A helix lying beside a strand poses a mixed chemical problem: a binder has to cover nonpolar side chains while finding partners for carboxylates and exposed backbone groups. The site considered here, on an AsnC family protein from Pelagimonas varians, was of this kind, and the binder was a 124-residue nanobody. All structures and binding effects that follow came from computation, and none was measured.

Target sequence: MTCLFVQIQCRPGTTYKVADEIALREFHSELYSTSGQYELLMKLYVPEDEDVGKYINAKLMDIDGIERTFTTLTFKAF

Starting nanobody, numbered sequentially along the chain: QVKLEESGGGSVQTGGSLRLTCAASGRTDSIASMGWFRQAPGKEREFVSGILVLGTATGYADSVKGRFTISRDNAKNTVDLQMNSLKPEDTAIYYCAATFPISVRPREELIDYWGQGTQVTVSS

A model of the two together, with the target as the first chain:
């Protein structure tokens, strides 16, 4: 399993709707409301034999209100 | 500091109903989710139900789906658990829980605040 962090930018006024939809899908490990350029920070685990970009897109692409995402891969925990 | 106060516990017969209420006070501005856990004698504490504070999403343990309903009252800053069709196996101490992460099924290790617990006893 590969641990990922995904920052999610939402259209103004859609953050709670997007958060509701992600919370109900339950594919993520953790989800946070954040300040700054992105509204949500998601932690999830992806099988090592999966294409990370395709996997994330498949989980999120049909959620109305997401404007962009930024994915951070991890290599080691310290 | 966030303070959670439970009320509404008590004793009922099988098939009865109870409504639990959790009132949150203090620095509640960062709390994203609230919910209920329970612990029966000799068992580990288990998830019962969760609700987003600013959204509308809810979650339930399989053992209580269709019998329990979680709701939020923004005017009173409370979260309620309506428990219908109660069974002896629902007997436990029920704890209100609040957490920073957004989740309708928060993991126990990520709970930031706990209430004191309220006893629910369901007799045959």

The binder's CDR2 faced the target's helix, with L54 against Y16, L52 against D20 and A23, and T56 and A57 hydrogen-bonded to D20. Its CDR3 lay along the target's strand, S29 to S33, where I102 paired backbone to backbone with L31, and reached the target's loop residue E26 through an R105 salt bridge. Each mutant was made from, and compared with, the best design so far, called the reference.

Carrying P101V, the binder was predicted to be greatly impaired in binding. Proline 101 in CDR3 had rested against the target's Y32, and with valine no reliable pose emerged. The ring restricts backbone motion, and valine may have given up that restraint while offering nothing in return.

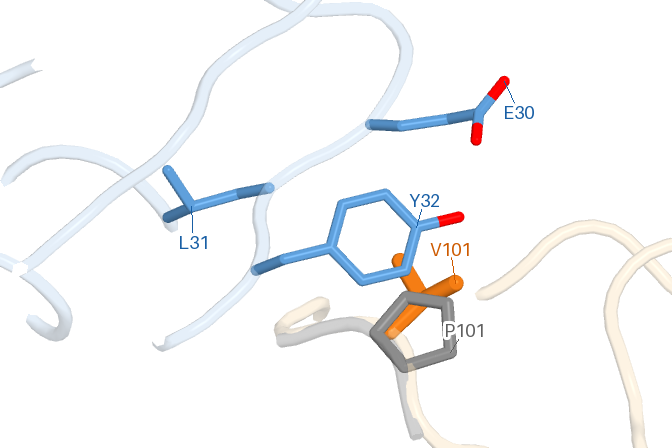
P101V near target E30, L31 and Y32, with the old side chain gray, the new one orange and target residues blue. In every panel, a dashed line is a polar contact in that particular model; some don't hold up in repeat predictions, and the text doesn't count them.

Set against the reference, A57L+R107L was computed to be far worse, and its placement was uncertain. A57 had fitted against the target's D20 and L24, while R107 had hydrogen-bonded to S29 and formed a salt bridge with E30. Leucine could have crowded the first site and could not supply the polar bonds of the second.

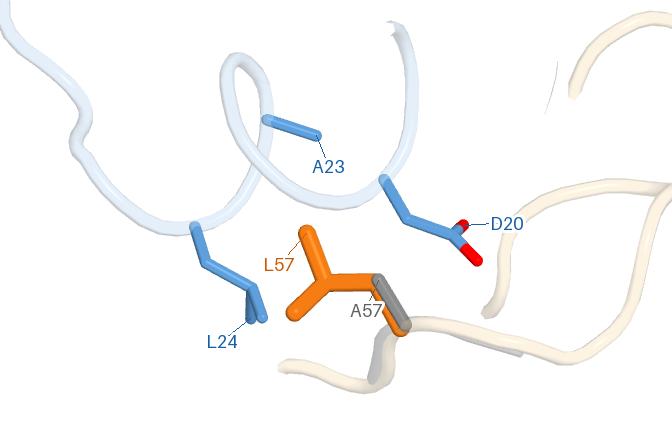
A57L, laid onto the earlier design's pose, near target D20, A23 and L24.

For G55F+T56L, the predicted binding outlook was strongly negative. G55 had only grazed the target's D20, but T56 had bonded to it through both backbone and side chain. The mutant had no dependable pose, perhaps because it removed a hydroxyl and added bulk beside a carboxylate.

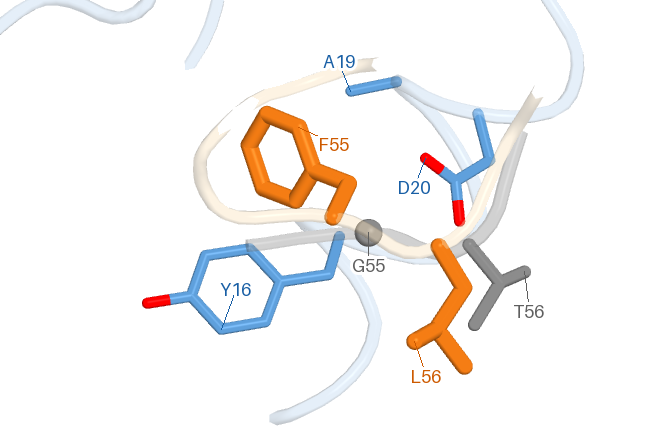
G55F+T56L near target Y16, A19 and D20.

With S30R+L54R+P106L, modelled binding improved, and this mutant became the reference. R54 kept leucine's packing on the target's Y16 and added a hydrogen bond, as arginine's long aliphatic stem and polar tip allow. Binder positions 30 and 106 made no lasting contact before or after, and the R107 salt bridge to target E30 disappeared. The new bond was a plausible contributor, but no mutation was tested alone.

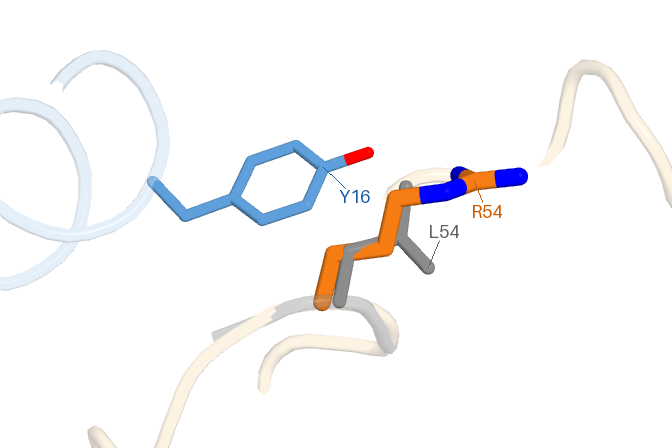
L54R beside target Y16.

I102V+R107K came out far worse than the reference in the prediction. I102 had packed against the target's A19, L31, Y32 and S33, bridging helix and strand; the shorter valine retained only L31, including the backbone bond. K107 held the backbone of target S29 but lost the bond to its side chain. Either loss could have mattered.

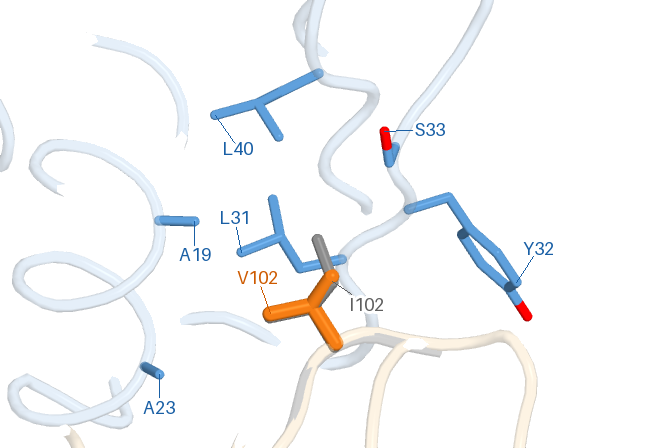
I102V among target A19, A23, L31, Y32, S33 and L40.

The computed outlook for I102Y was sharply unfavorable. Tyrosine preserved all of isoleucine's contacts and also reached the target's L40, while R54 lost its hydrogen bond to Y16. These changes did not readily explain so large a fall, although the ring may have been too big, or its hydroxyl too polar, for the space.

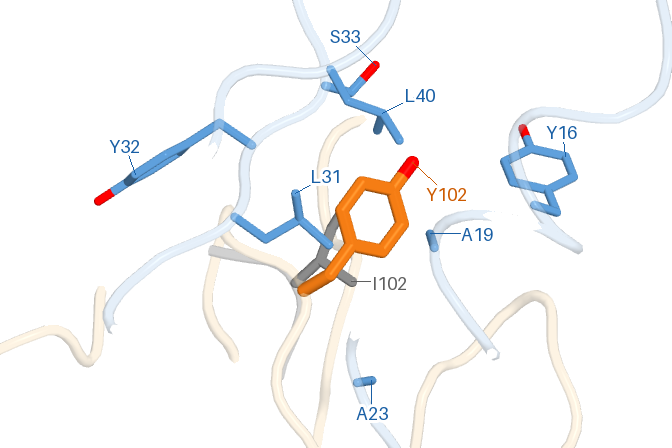
I102Y among target Y16, A19, A23, L31, Y32, S33 and L40.

Carrying P101T, the binder was predicted to bind better, and the mutation was kept. Threonine still packed on the target's Y32 and added a hydrogen bond to the backbone of L31. Next door, I102 gained a backbone bond to target H28 and lost contact with S33. Valine has nearly the same shape and had fared badly on the earlier reference, which suggested that the hydroxyl made the difference.

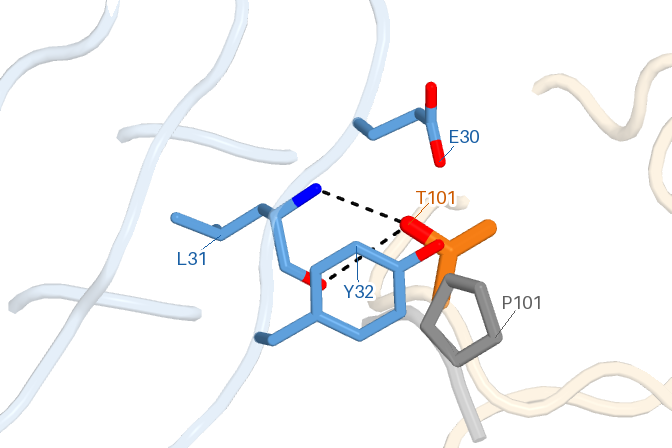
P101T near target E30, L31 and Y32.

Compared with this new reference, G55Y was computed to be much worse. Tyrosine packed against the target's Y16 and D20, where glycine had scarcely made contact, so the added surface did not account for the result. Glycine can adopt backbone angles that strain other residues, and the CDR2 turn may have depended on that.

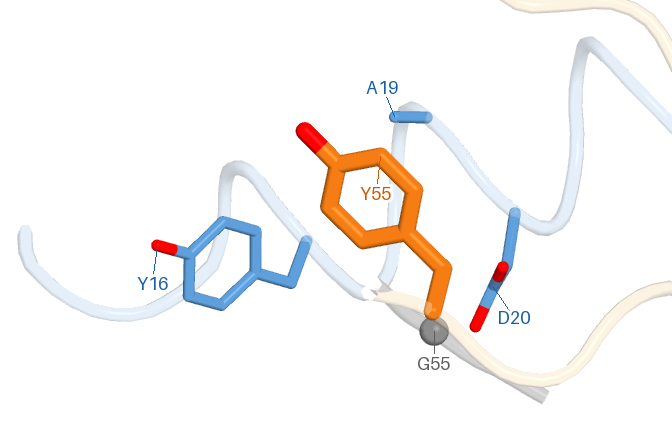
G55Y near target Y16, A19 and D20.

For T101L+L110K, the modelled outlook was strongly negative. L101 packed on the target's E30 and Y32 but gave up the bond to the L31 backbone. K110 kept leucine's packing on E30 and added a salt bridge. An exposed ion pair often earns little, and this one may have been poor compensation for the lost hydrogen bond.

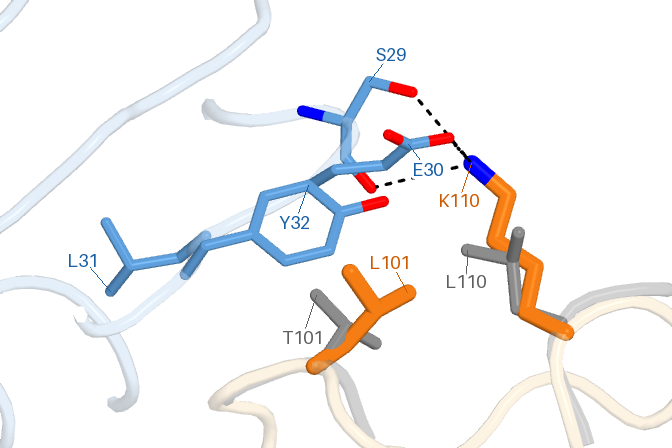
T101L+L110K near target S29, E30, L31 and Y32.

With T101L+R107A, predicted binding was severely impaired. Leucine again traded the bond to the target's L31 for packing on E30, and alanine could not reach S29 as arginine had. Two mutants sharing T101L cast suspicion on it, though neither isolated it.

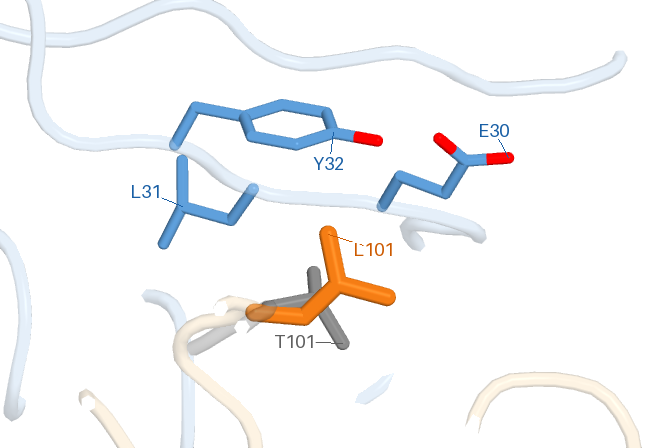
T101L near target E30, L31 and Y32.

G55T+T56H was computed to fall far below the reference and gave no trustworthy pose. It put a β-branched residue in place of the flexible glycine and an imidazole in place of the hydroxyl that had bonded to target D20. Either could have disturbed the grip of CDR2 on the helix.

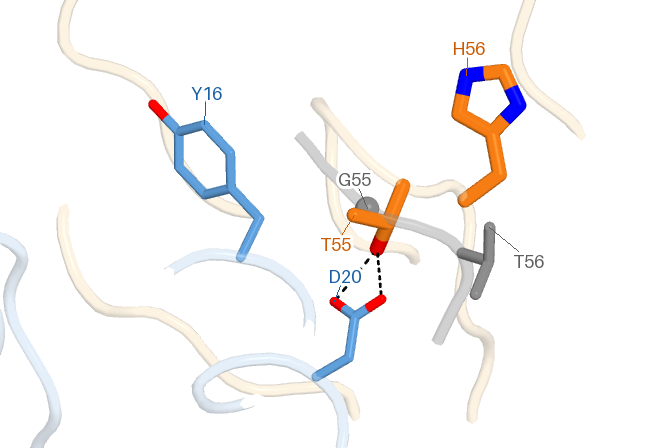
G55T+T56H near target Y16 and D20.

The predicted outlook for A57N was very poor, and the binder could not be placed with confidence. Alanine had offered a backbone hydrogen bond to the target's D20 while sitting against D20 and L24. This single mutation, in line with the earlier A57L pair, suggested that there was little room for more than a methyl group.

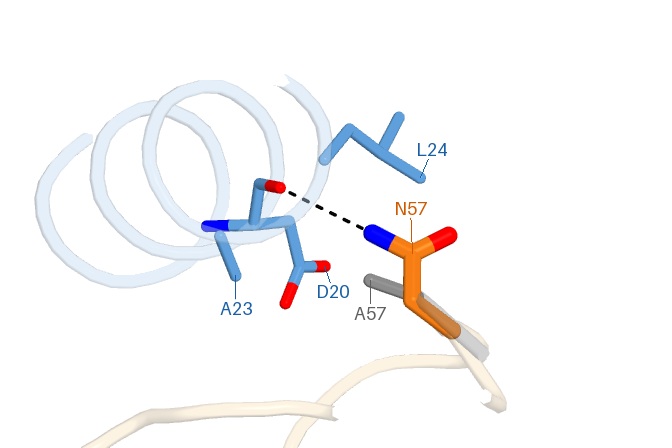
A57N near target D20, A23 and L24.

Carrying T101E+R107Y, the binder was greatly impaired in modelled binding, with its pose unresolved. The mutations removed the side chains that had bonded to the target's L31 and S29. They also added a negative charge and withdrew a positive one near target E30, so repulsion was a reasonable suspicion.

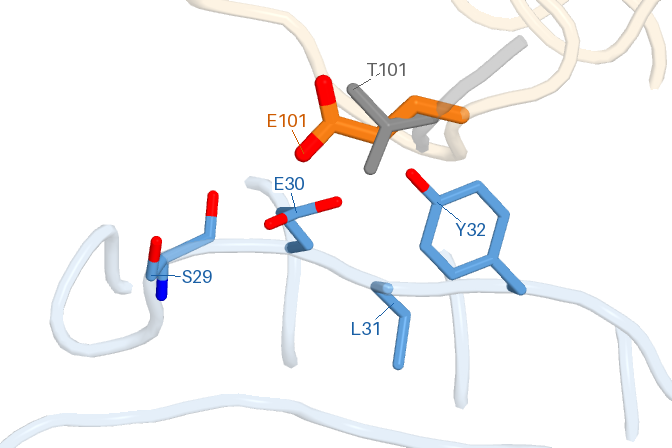
T101E near target S29, E30, L31 and Y32.

Relative to the reference, T58V+F100K+V104A was predicted to be far worse. Binder positions 58 and 100 stayed at the fringe of the interface, whereas A104 only brushed the target's A23, which valine had covered. A57 also shifted its packing from D20 to A23. Lost nonpolar contact offered one explanation, but F100 might also have supported the shape of CDR3.

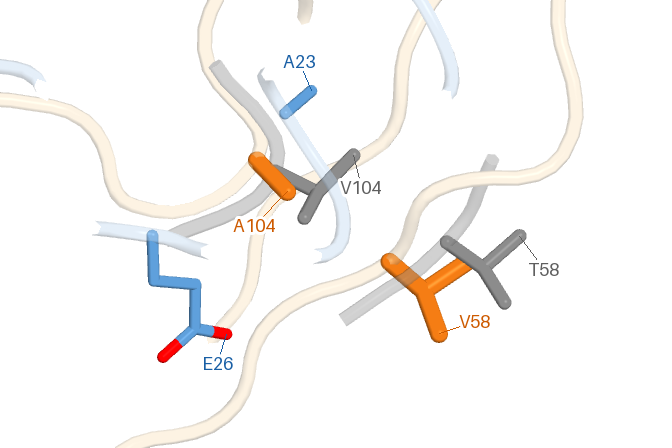
V104A and T58V near target A23 and E26.

For L52I, the computed outlook was negative. Leucine had packed on the target's D20 and A23, while its isomer made only glancing contact with these and A19. T101 also lost its bond to target L31. Branching closer to the backbone apparently suited this helix face less well.

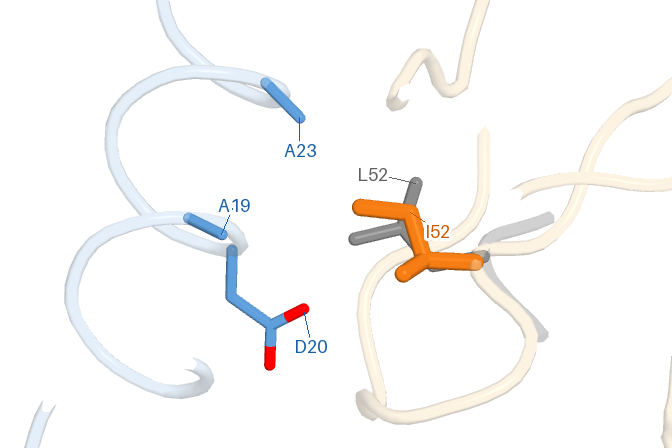
L52I near target A19, D20 and A23.

With F100T+R107K, predicted binding was impaired. Lysine bonded to both the side chain and backbone of target S29, and position 100 remained marginal. However, T101 lost its bond to L31 and I102 its bond to H28, suggesting that one or both mutations had altered how CDR3 sat on the target.

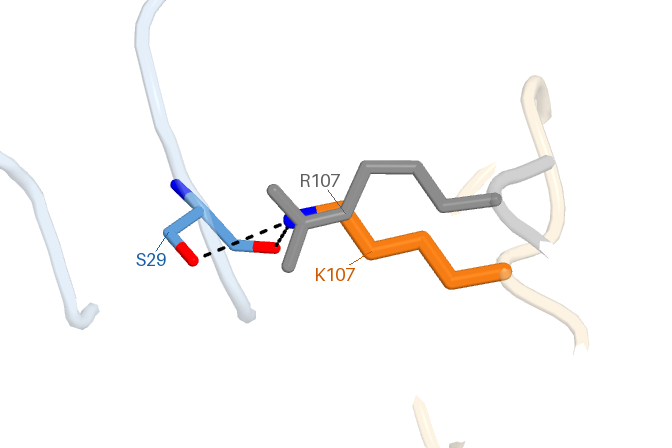
R107K beside target S29.

G55R was computed to be far worse than the reference and yielded no convincing pose. Arginine might seem a natural partner for the target's D20, although target K17 was also nearby. Its agreement with the other mutants at position 55 pointed more simply to a need for glycine.

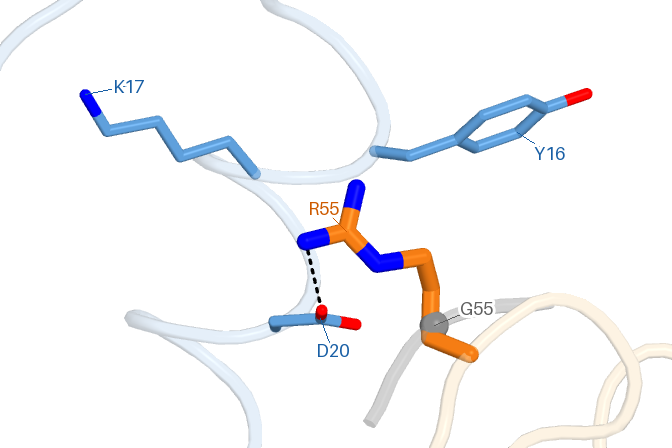
G55R near target Y16, K17 and D20.

The modelled outlook for L52P+T56S+S103N was unfavorable. S56 preserved both bonds to the target's D20, and N103 bonded to H28 and the S29 backbone, where serine had just skimmed H28. Yet P52 surrendered leucine's packing on the helix, and I102 lost contact with A19 and Y32. The lost packing seemed to outweigh the new polar bonds.

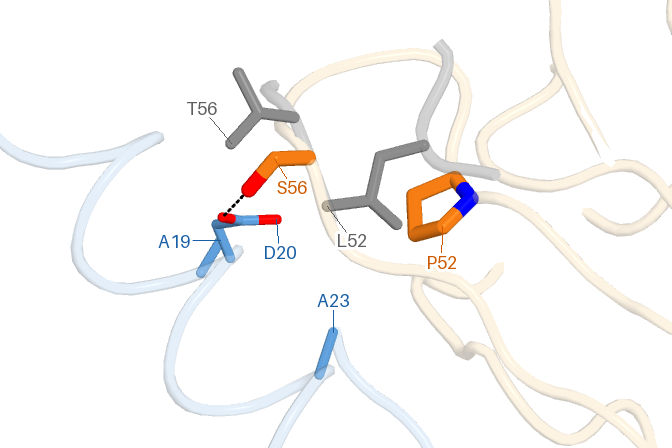
L52P+T56S near target A19, D20 and A23.

Carrying L52F+T58R, the binder was predicted to improve on the reference, and both mutations were retained. F52 packed on the target's A19 and D20, where leucine had covered D20 and A23. R58, like threonine before it, hardly touched L24. A flat ring may have fitted the helix better, but arginine could have contributed through its charge near an acidic surface.

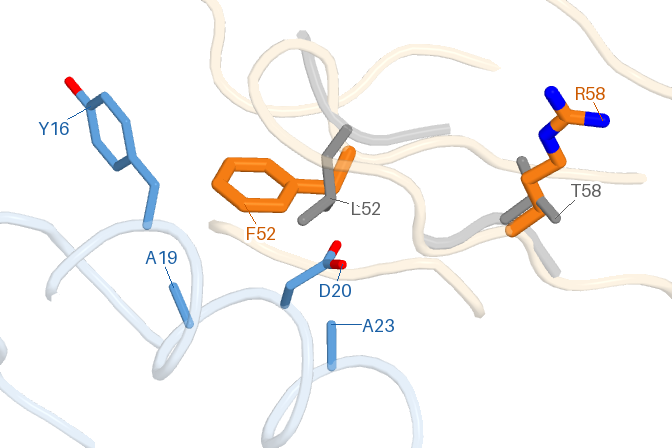
L52F+T58R near target Y16, A19, D20 and A23.

That mutant was the best overall, combining S30R+L52F+L54R+T58R+P101T+P106L. It had a confidently modelled interface and was predicted to bind far better than the starting nanobody.

Final sequence: QVKLEESGGGSVQTGGSLRLTCAASGRTDRIASMGWFRQAPGKEREFVSGIFVRGTARGYADSVKGRFTISRDNAKNTVDLQMNSLKPEDTAIYYCAATFTISVRLREELIDYWGQGTQVTVSS

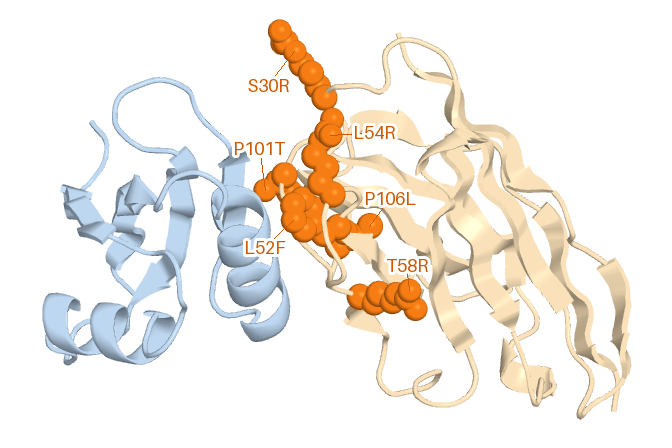
The final complex, with the target pale blue, the binder pale orange and side chains that differ from the start as orange spheres.

Along the target's helix, the predictions favored a compact CDR2: glycine at binder position 55, a small hydroxyl residue at 56 to bond with D20, and alanine at 57. They also favored phenylalanine at 52 over A19 and D20 and arginine at 54 against Y16, although both arrived with other mutations. Along the strand, they favored threonine at 101 to bond with the L31 backbone and isoleucine at 102 to bridge strand and helix. The best design also kept V104 on target A23, R105 paired with E26, R107 bonded to S29 and L110 against E30, though none of these was tested alone.

The changes to avoid, by these predictions, were added bulk at 55 to 57, a nonpolar or acidic replacement for T101, resizing I102, and loosening the packing at 52. Extra contacts were not enough on their own, and the favored designs kept their close nonpolar fit together with the hydrogen bonds to the target's D20 and L31.